Side chain choices for a minibinder against an ArsR family transcriptional regulator

This site on an ArsR family transcriptional regulator mixes nonpolar side chains with charged ones and exposed backbone. The chemical problem is to cover the greasy parts without taking water away from polar groups and leaving them unpartnered.

Target sequence: MRTNAAEILLHPQRLAILRALTQSELTTKQLAERLSDIPQATLYRHVALMHDAGIISVVSERKVRGTQERTYCLGPAALLTQEAFREATPEDHYRYFTTYVAGLLDQYGAYTRRPHLDLEADGVGYRDHVLNLTDGELRELLAEIRGAIAARADNAPAPGRTPRLLSTITMPIDHPTGDTK

Starting binder, 73 residues: SLEEKLKEVKELEEEAERLIKELQKRGSSIPFVFAAFDQLMQIKRAARKGRSEPDNLIKILKAMIEILKEKLQ

The two are predicted to dock like this:
Amino acid sequence: MRTNAAEILLHPQRLAILRALTQSELTTKQLAERLSDIPQATLYRHVALMHDAGIISVVSERKVRGTQERTYCLGPAALLTQEAFREATPEDHYRYFTTYVAGLLDQYGAYTRRPHLDLEADGVGYRDHVLNLTDGELRELLAEIRGAIAARADNAPAPGRTPRLLSTITMPIDHPTGDTK
Amino acid sequence: SLEEKLKEVKELEEEAERLIKELQKRGSSIPFVFAAFDQLMQIKRAARKGRSEPDNLIKILKAMIEILKEKLQ
């Protein structure tokens, strides 16, 4: 018997589904709306494969207009994907990151098509920082960031609250991106 | 009963949290520990909404705890 966990992780569309469910529990319809580049029949097939592998799980079902509607979240096998991710080739890792960046471009594109943009008031921005950190200092920094996010993760939708995408990207680099002089 | 199942969900959430904190204390993989906290946070939020099926949450949490215990060995 072959595990599908590693193969599931090496597919860009299934990684996009996994990322979407990291942020929220979603129905298949909500996934389709969020991942509009994936044809609906293909999306349903991915969801079924990921559910059967335990990478995503059903948190609820309800009847909507005569059909069953399932709401999904991350499943327990998603935790085991760390080992499968480590087995991926450098080319696979580049491909996965490319898919992640394409998702950011889609979100930013949607933002720029809004009728009224005020980047400062909307809290929109992106910056790089180069930090000289030991492994321990990096662990502490990442823990602080996760803590700050966790403190706000249970905020319910409410008047005056806007859903906001916060993306965190870290990697070692060889040299600062600016002038070396 | 529903009340018994909701109590079990809460007890499993607390057990999972203890195991993740122990992994963190031992210096386990940062990506793994953060993924586990994120997943637990998602489960807690689903439970608070009251639309989640307790049996589904129990199944998810029990499997998660099994994985966390294996990681601690």

All structures and binding effects here were computed, not measured. Each trial modified the running best, and changes were carried forward only where stated.

Trial 1 was A63->L, in helix 3 of the starting binder, which had no reliable docked position to read contacts from. The variant was predicted to roughly match the running best. It did not settle on the target either, so contacts offered no explanation.

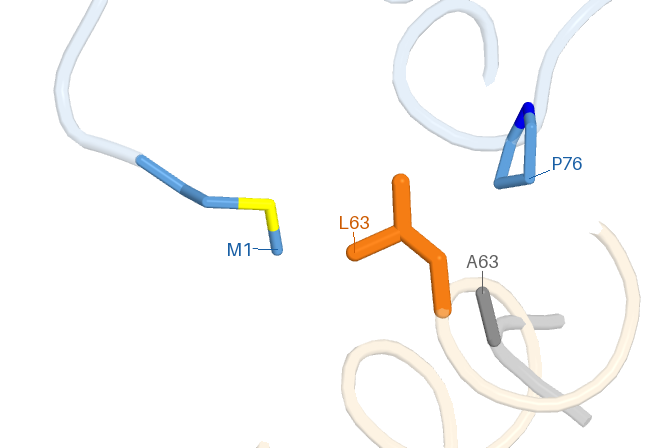
A63->L near target M1 and P76, with the old side chain gray, the new one orange and target residues blue. Here and below, any dashes link polar atoms that lie close in one sampled model; the text counts only contacts that most of the models share.

Trial 2 combined Q42->F and A46->K in helix 2, where neither original residue had assignable partners. The pair appeared inconsequential for predicted binding. With an added ring and positive charge, the binder's placement remained uncertain.

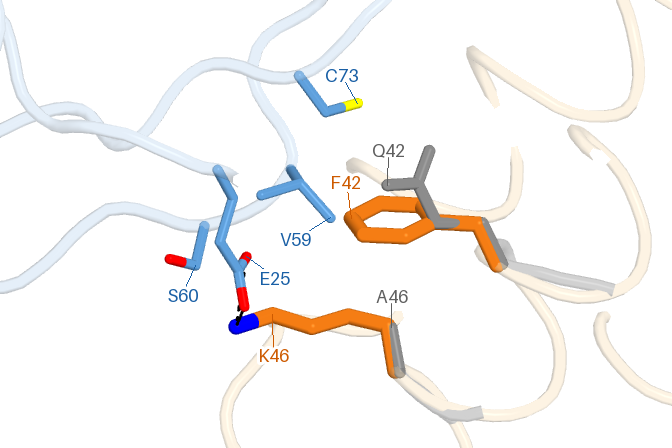
Q42->F and A46->K near target E25, V59, S60 and C73, with the old binder laid onto the new pose.

Trial 3 made I67->M in helix 3, again with the old contacts undefined. The model suggested looser binding than for the running best. Flexible methionine may have packed less well than branched isoleucine, but there was no dependable complex to check.

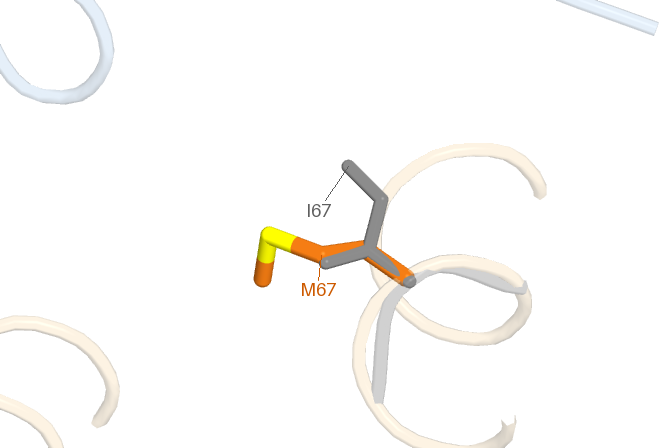
I67->M, with no target residue close enough to draw.

Trial 4 tried A63->G, removing a methyl group with no established partner. The modelled interface was far more stable, and the change was kept. The binder now had a defined position, with G63 just grazing target P76. Having no side chain plausibly let helix 3 sit closer to the proline, outweighing glycine's usual cost in a helix.

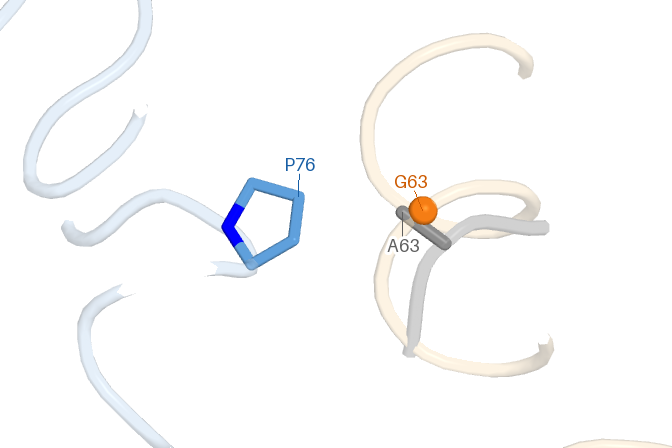
A63->G beside target P76.

Trial 5, G63->Y, replaced that glycine and its light touch on target P76. It appeared to impair predicted binding. Tyrosine packed against target P76 and A77, and binder A36 and E53 gained contacts, but binder R48 lost its salt bridge to target D154. The ring may have shifted the whole binder. Still, tyrosine docked where alanine and leucine had not, so size alone did not explain this position.

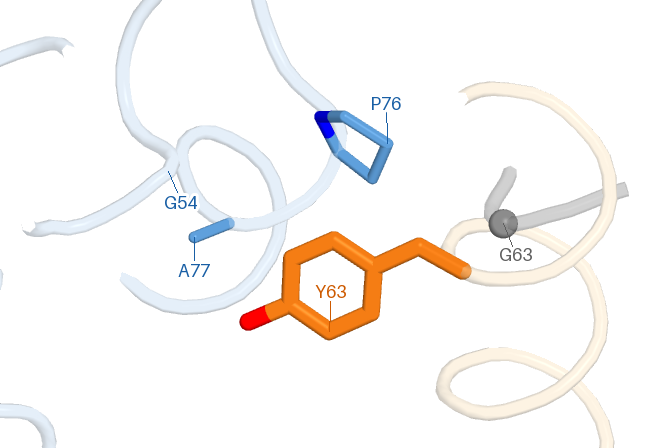
G63->Y near target G54, P76 and A77.

Trial 6 paired D38->L with M41->F in helix 2. D38 had formed a salt bridge with target R146, while M41 lay against target A150 and A153. The changes rendered the binder less potent in the prediction. L38 only brushed target T22, F41 barely reached target A150, and binder I60 left target P76, although binder R45 gained a salt bridge to target D154. Either the lost charge pair or the rigid ring's poorer fit could have been responsible.

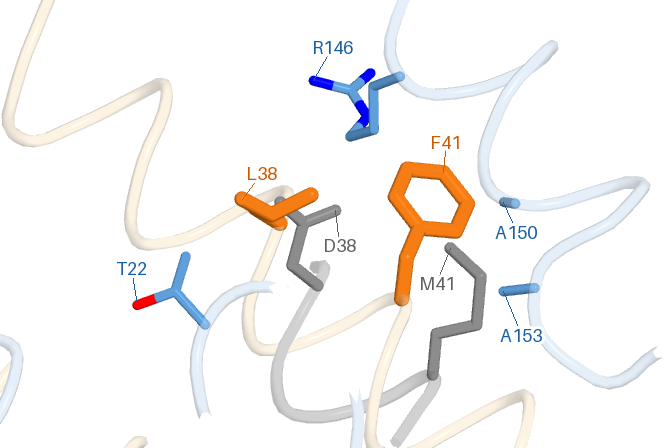
D38->L and M41->F near target T22, R146, A150 and A153.

Trial 7 was A46->I in helix 2, where alanine scarcely reached target E25 and V59. The variant was predicted to outperform the running best, and replaced it. Isoleucine packed against target E25, V59 and C73, and binder S52 came to rest on target V59. The larger nonpolar side chain probably filled space that alanine had left empty.

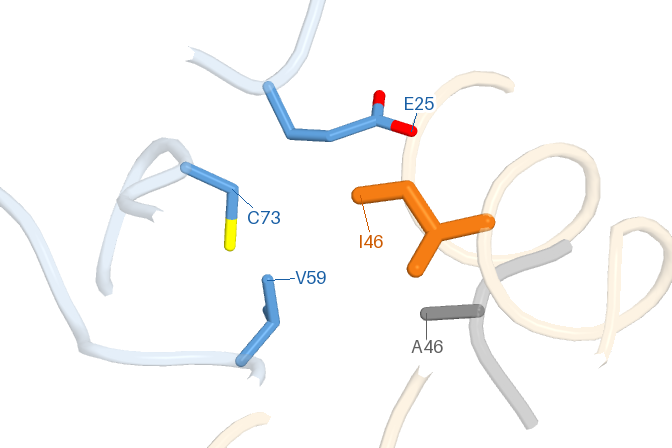
A46->I near target E25, V59 and C73.

Trial 8 made F34->Q and Q39->L in helix 2. F34 had rested on target R146, while Q39 touched target L74 and hydrogen bonded to the backbone of target G75. Together the changes appeared detrimental to computed binding. Q34 still met target R146 and L39 packed on target L74 and L79, but the hydrogen bond was gone and binder M41 and M64 lost packing. Leucine's inability to satisfy that backbone group was a plausible cause, though neither change was tested alone.

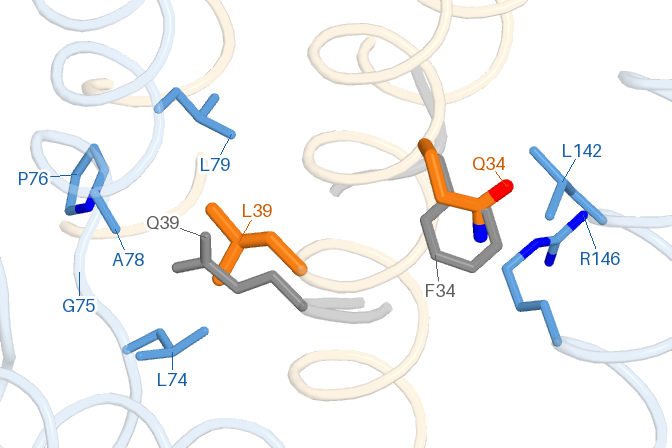
F34->Q and Q39->L near target L74, G75, L79 and R146.

Trial 9 combined F34->E and Q42->N. F34 had lain on target R146, and Q42 had hydrogen bonded to the target backbone at L21, T22 and L74. The modelled complex suggested essentially unchanged binding. E34 made a salt bridge with target R146 and touched target L142, while the shorter N42 traded its backbone bonds for packing on target Q23. Binder Q39 and R45 picked up backbone bonds of their own, so gains and losses may have cancelled.

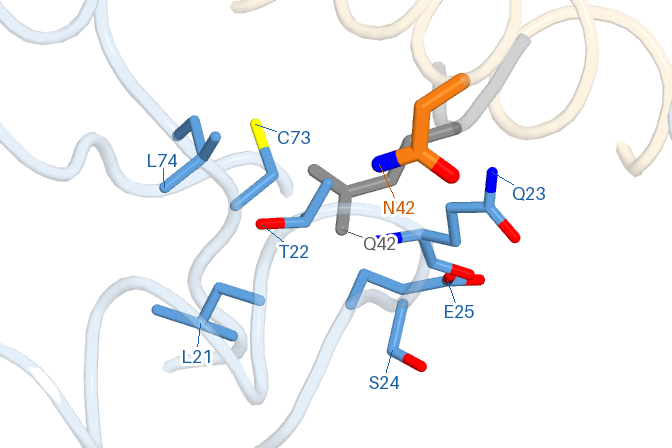
Q42->N near target L21, T22, Q23 and L74.

Trial 10 was A36->M, at a helix 2 alanine that lightly touched target L79. The predicted interface was far less stable. The binder no longer docked reliably, suggesting that there was too little room for a long side chain here.

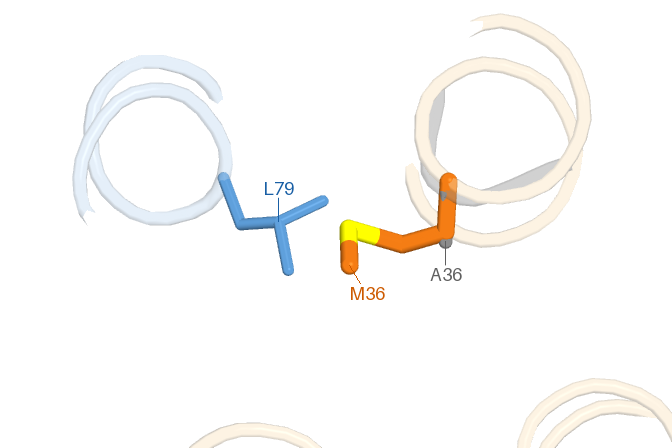
A36->M near target L79, with the variant laid onto the earlier design's pose.

Trial 11 combined F34->E and S52->G. F34 had packed on target R146, and S52, in a binder loop, on target V59. The pair appeared to improve predicted binding, and both were kept. E34 formed a salt bridge with target R146, while G52 only skimmed target V59 and S60. Binder E53 gained packing on target S60 and a hydrogen bond to the backbone of target E61, and binder R48 packed on target D154. Charge pairing and a more flexible loop could both have contributed.

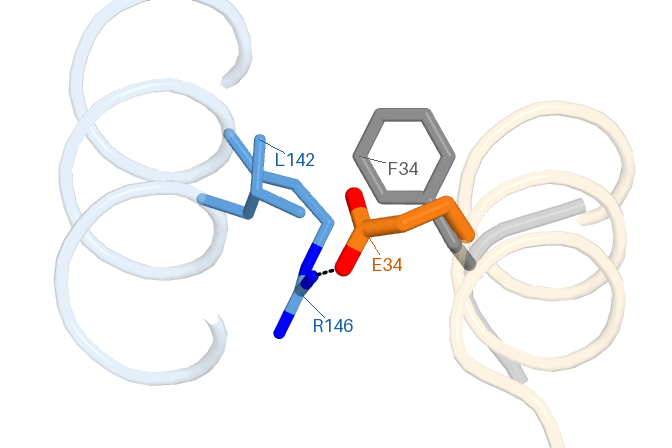
F34->E near target L142 and R146.

Trial 12, E53->D, shortened the loop residue that contacted target S60 and E61 and shared a backbone-to-backbone hydrogen bond with target V59. The variant was expected to bind about as well as the running best. D53 kept only the V59 bond, and binder N56 lost its own bond to that residue's backbone. The lost contacts apparently added little, perhaps because water could replace them.

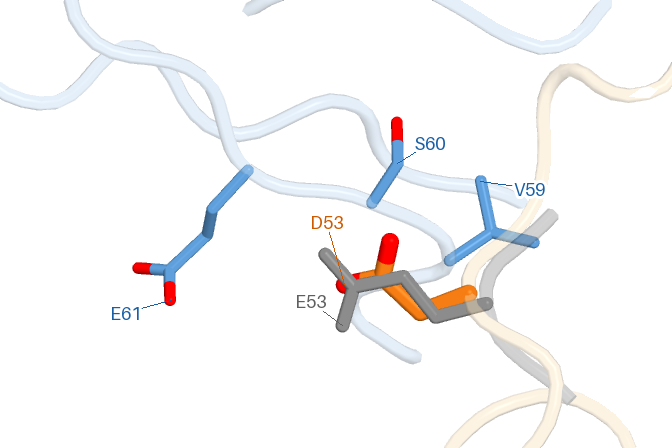
E53->D near target V59, S60 and E61.

Trial 13 made A36->I and F37->H in helix 2, where A36 had grazed target L79 and F37 had lain against target R146. The pair appeared severely detrimental to modelled binding. I36 packed on target L79, but H37 found no steady partner, binder F32 left target L79 and Q82, and binder A35 left target Q82. As in trial 10, bulk at position 36 may have pushed the helix away, though histidine could have shared the blame.

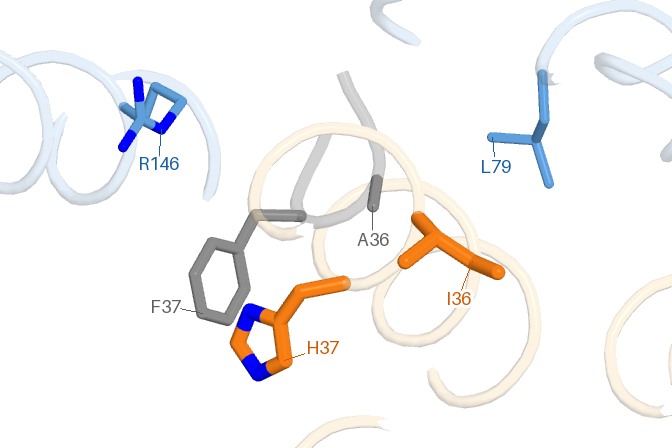
A36->I and F37->H near target L79 and R146.

Trial 14, F37->Y, added a hydroxyl to the ring lying on target R146. The model suggested no real change in binding. Tyrosine kept that contact, although binder F32 and R48 lost some packing. Either ring seemed to suit arginine, which commonly lies against aromatic faces.

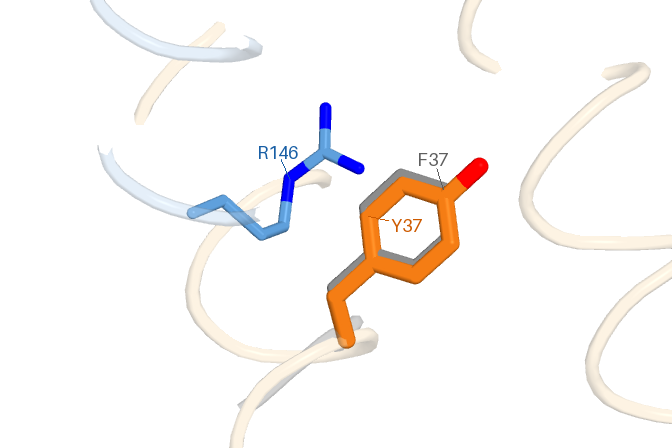
F37->Y beside target R146.

Trial 15 was K71->Q in helix 3, where lysine formed a salt bridge with target E83 but also sat near the positive target R86. The computed interface was about as stable as before. Glutamine hardly touched target E83, so removing the charge probably gave up an attraction and a repulsion together.

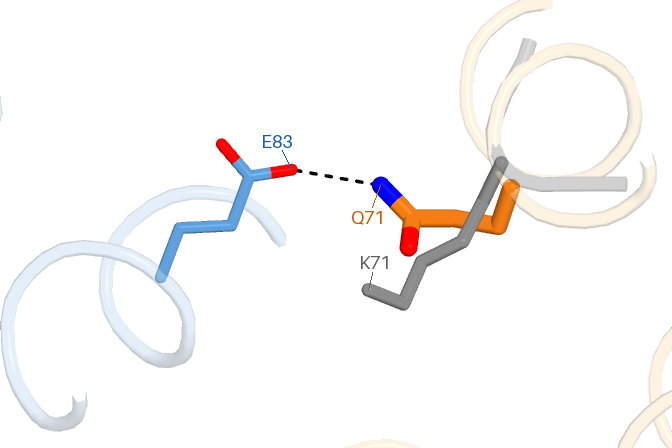
K71->Q beside target E83.

Trial 16 tried K71->Y at the same lysine near target E83 and R86. It appeared to have little effect on predicted binding. Tyrosine packed against target E83 and hydrogen bonded to it, seemingly an even trade for lysine's mixed electrostatics.

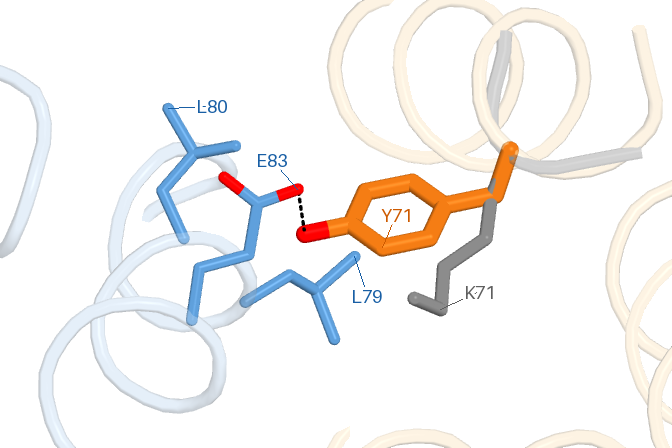
K71->Y near target L79, L80 and E83.

Trial 17, E34->M, replaced the glutamate paired with target R146. This rendered the binder less potent in the model. Methionine packed on the arginine without a salt bridge, and binder R48 lost packing on target D154. This single change supported the inference that negative charge served position 34 better than packing alone.

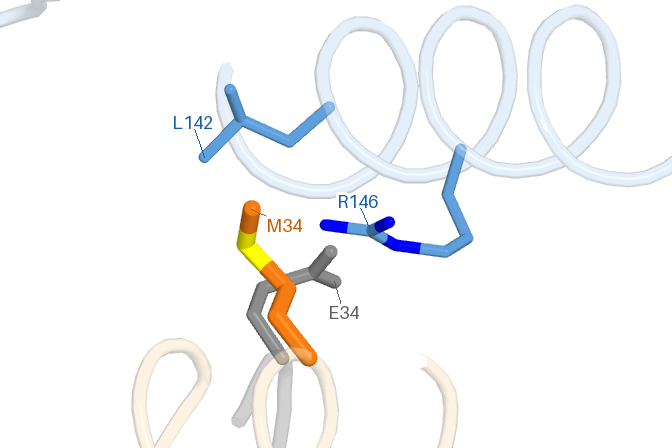
E34->M near target L142 and R146.

Trial 18 was Q24->M in helix 1, where glutamine made glancing contact with target A143 and R146. The variant was predicted to roughly equal the running best. Methionine only brushed target R139, so the position was probably too peripheral to matter.

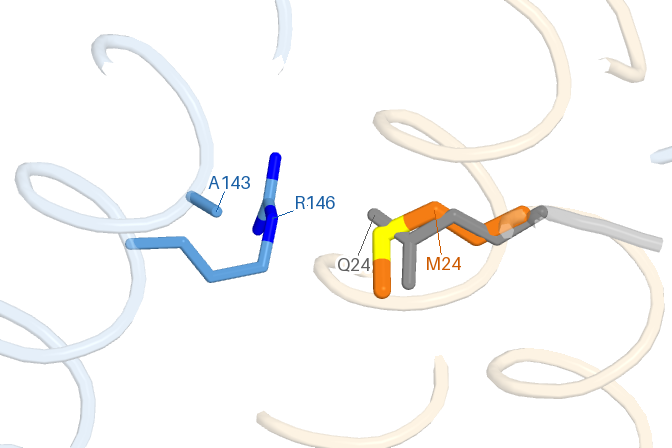
Q24->M near target A143 and R146.

The overall best came from trial 11 and carried A63->G, A46->I, F34->E and S52->G. It had a confidently modelled interface and was predicted to bind far better than the start.

Final sequence: SLEEKLKEVKELEEEAERLIKELQKRGSSIPFVEAAFDQLMQIKRIARKGRGEPDNLIKILKGMIEILKEKLQ

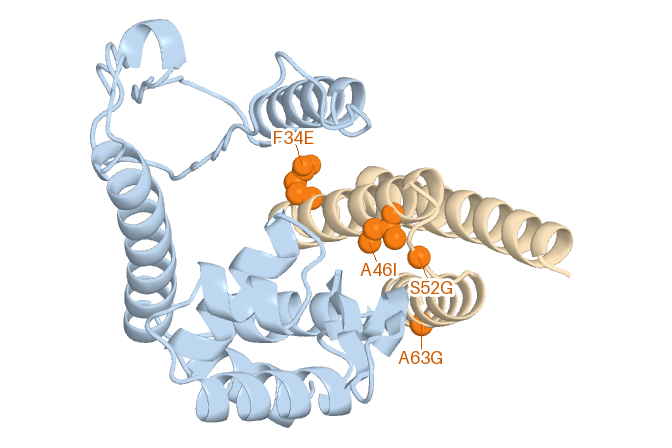
The whole final complex, with the target pale blue, the binder pale orange and side chains that differ from the start as orange spheres.

The predictions favored an interface carried by binder helices 2 and 3. On helix 2, they favored an acid at 34 and phenylalanine or tyrosine at 37 against target R146, plus nonpolar isoleucine at 46 against target E25, V59 and C73. The best design also kept D38, flexible M41, and glutamines at 39 and 42 that reached the target backbone, although these were only tested in pairs. Binder R48 and K49 paired with target D154 and E25, respectively.

On helix 3, the predictions favored glycine at 63, amid nonpolar I60, M64, I67 and L68 covering the target's P76, L79 and L80 patch. Loop glycine 52 was favored in company with E34, while binder positions 24, 53 and 71 tolerated the substitutions tried. The predictions argued against bulk at 36 above all, and also against side chains at 63 and changes that replaced the polar contacts to target R146 or G75 with purely nonpolar ones.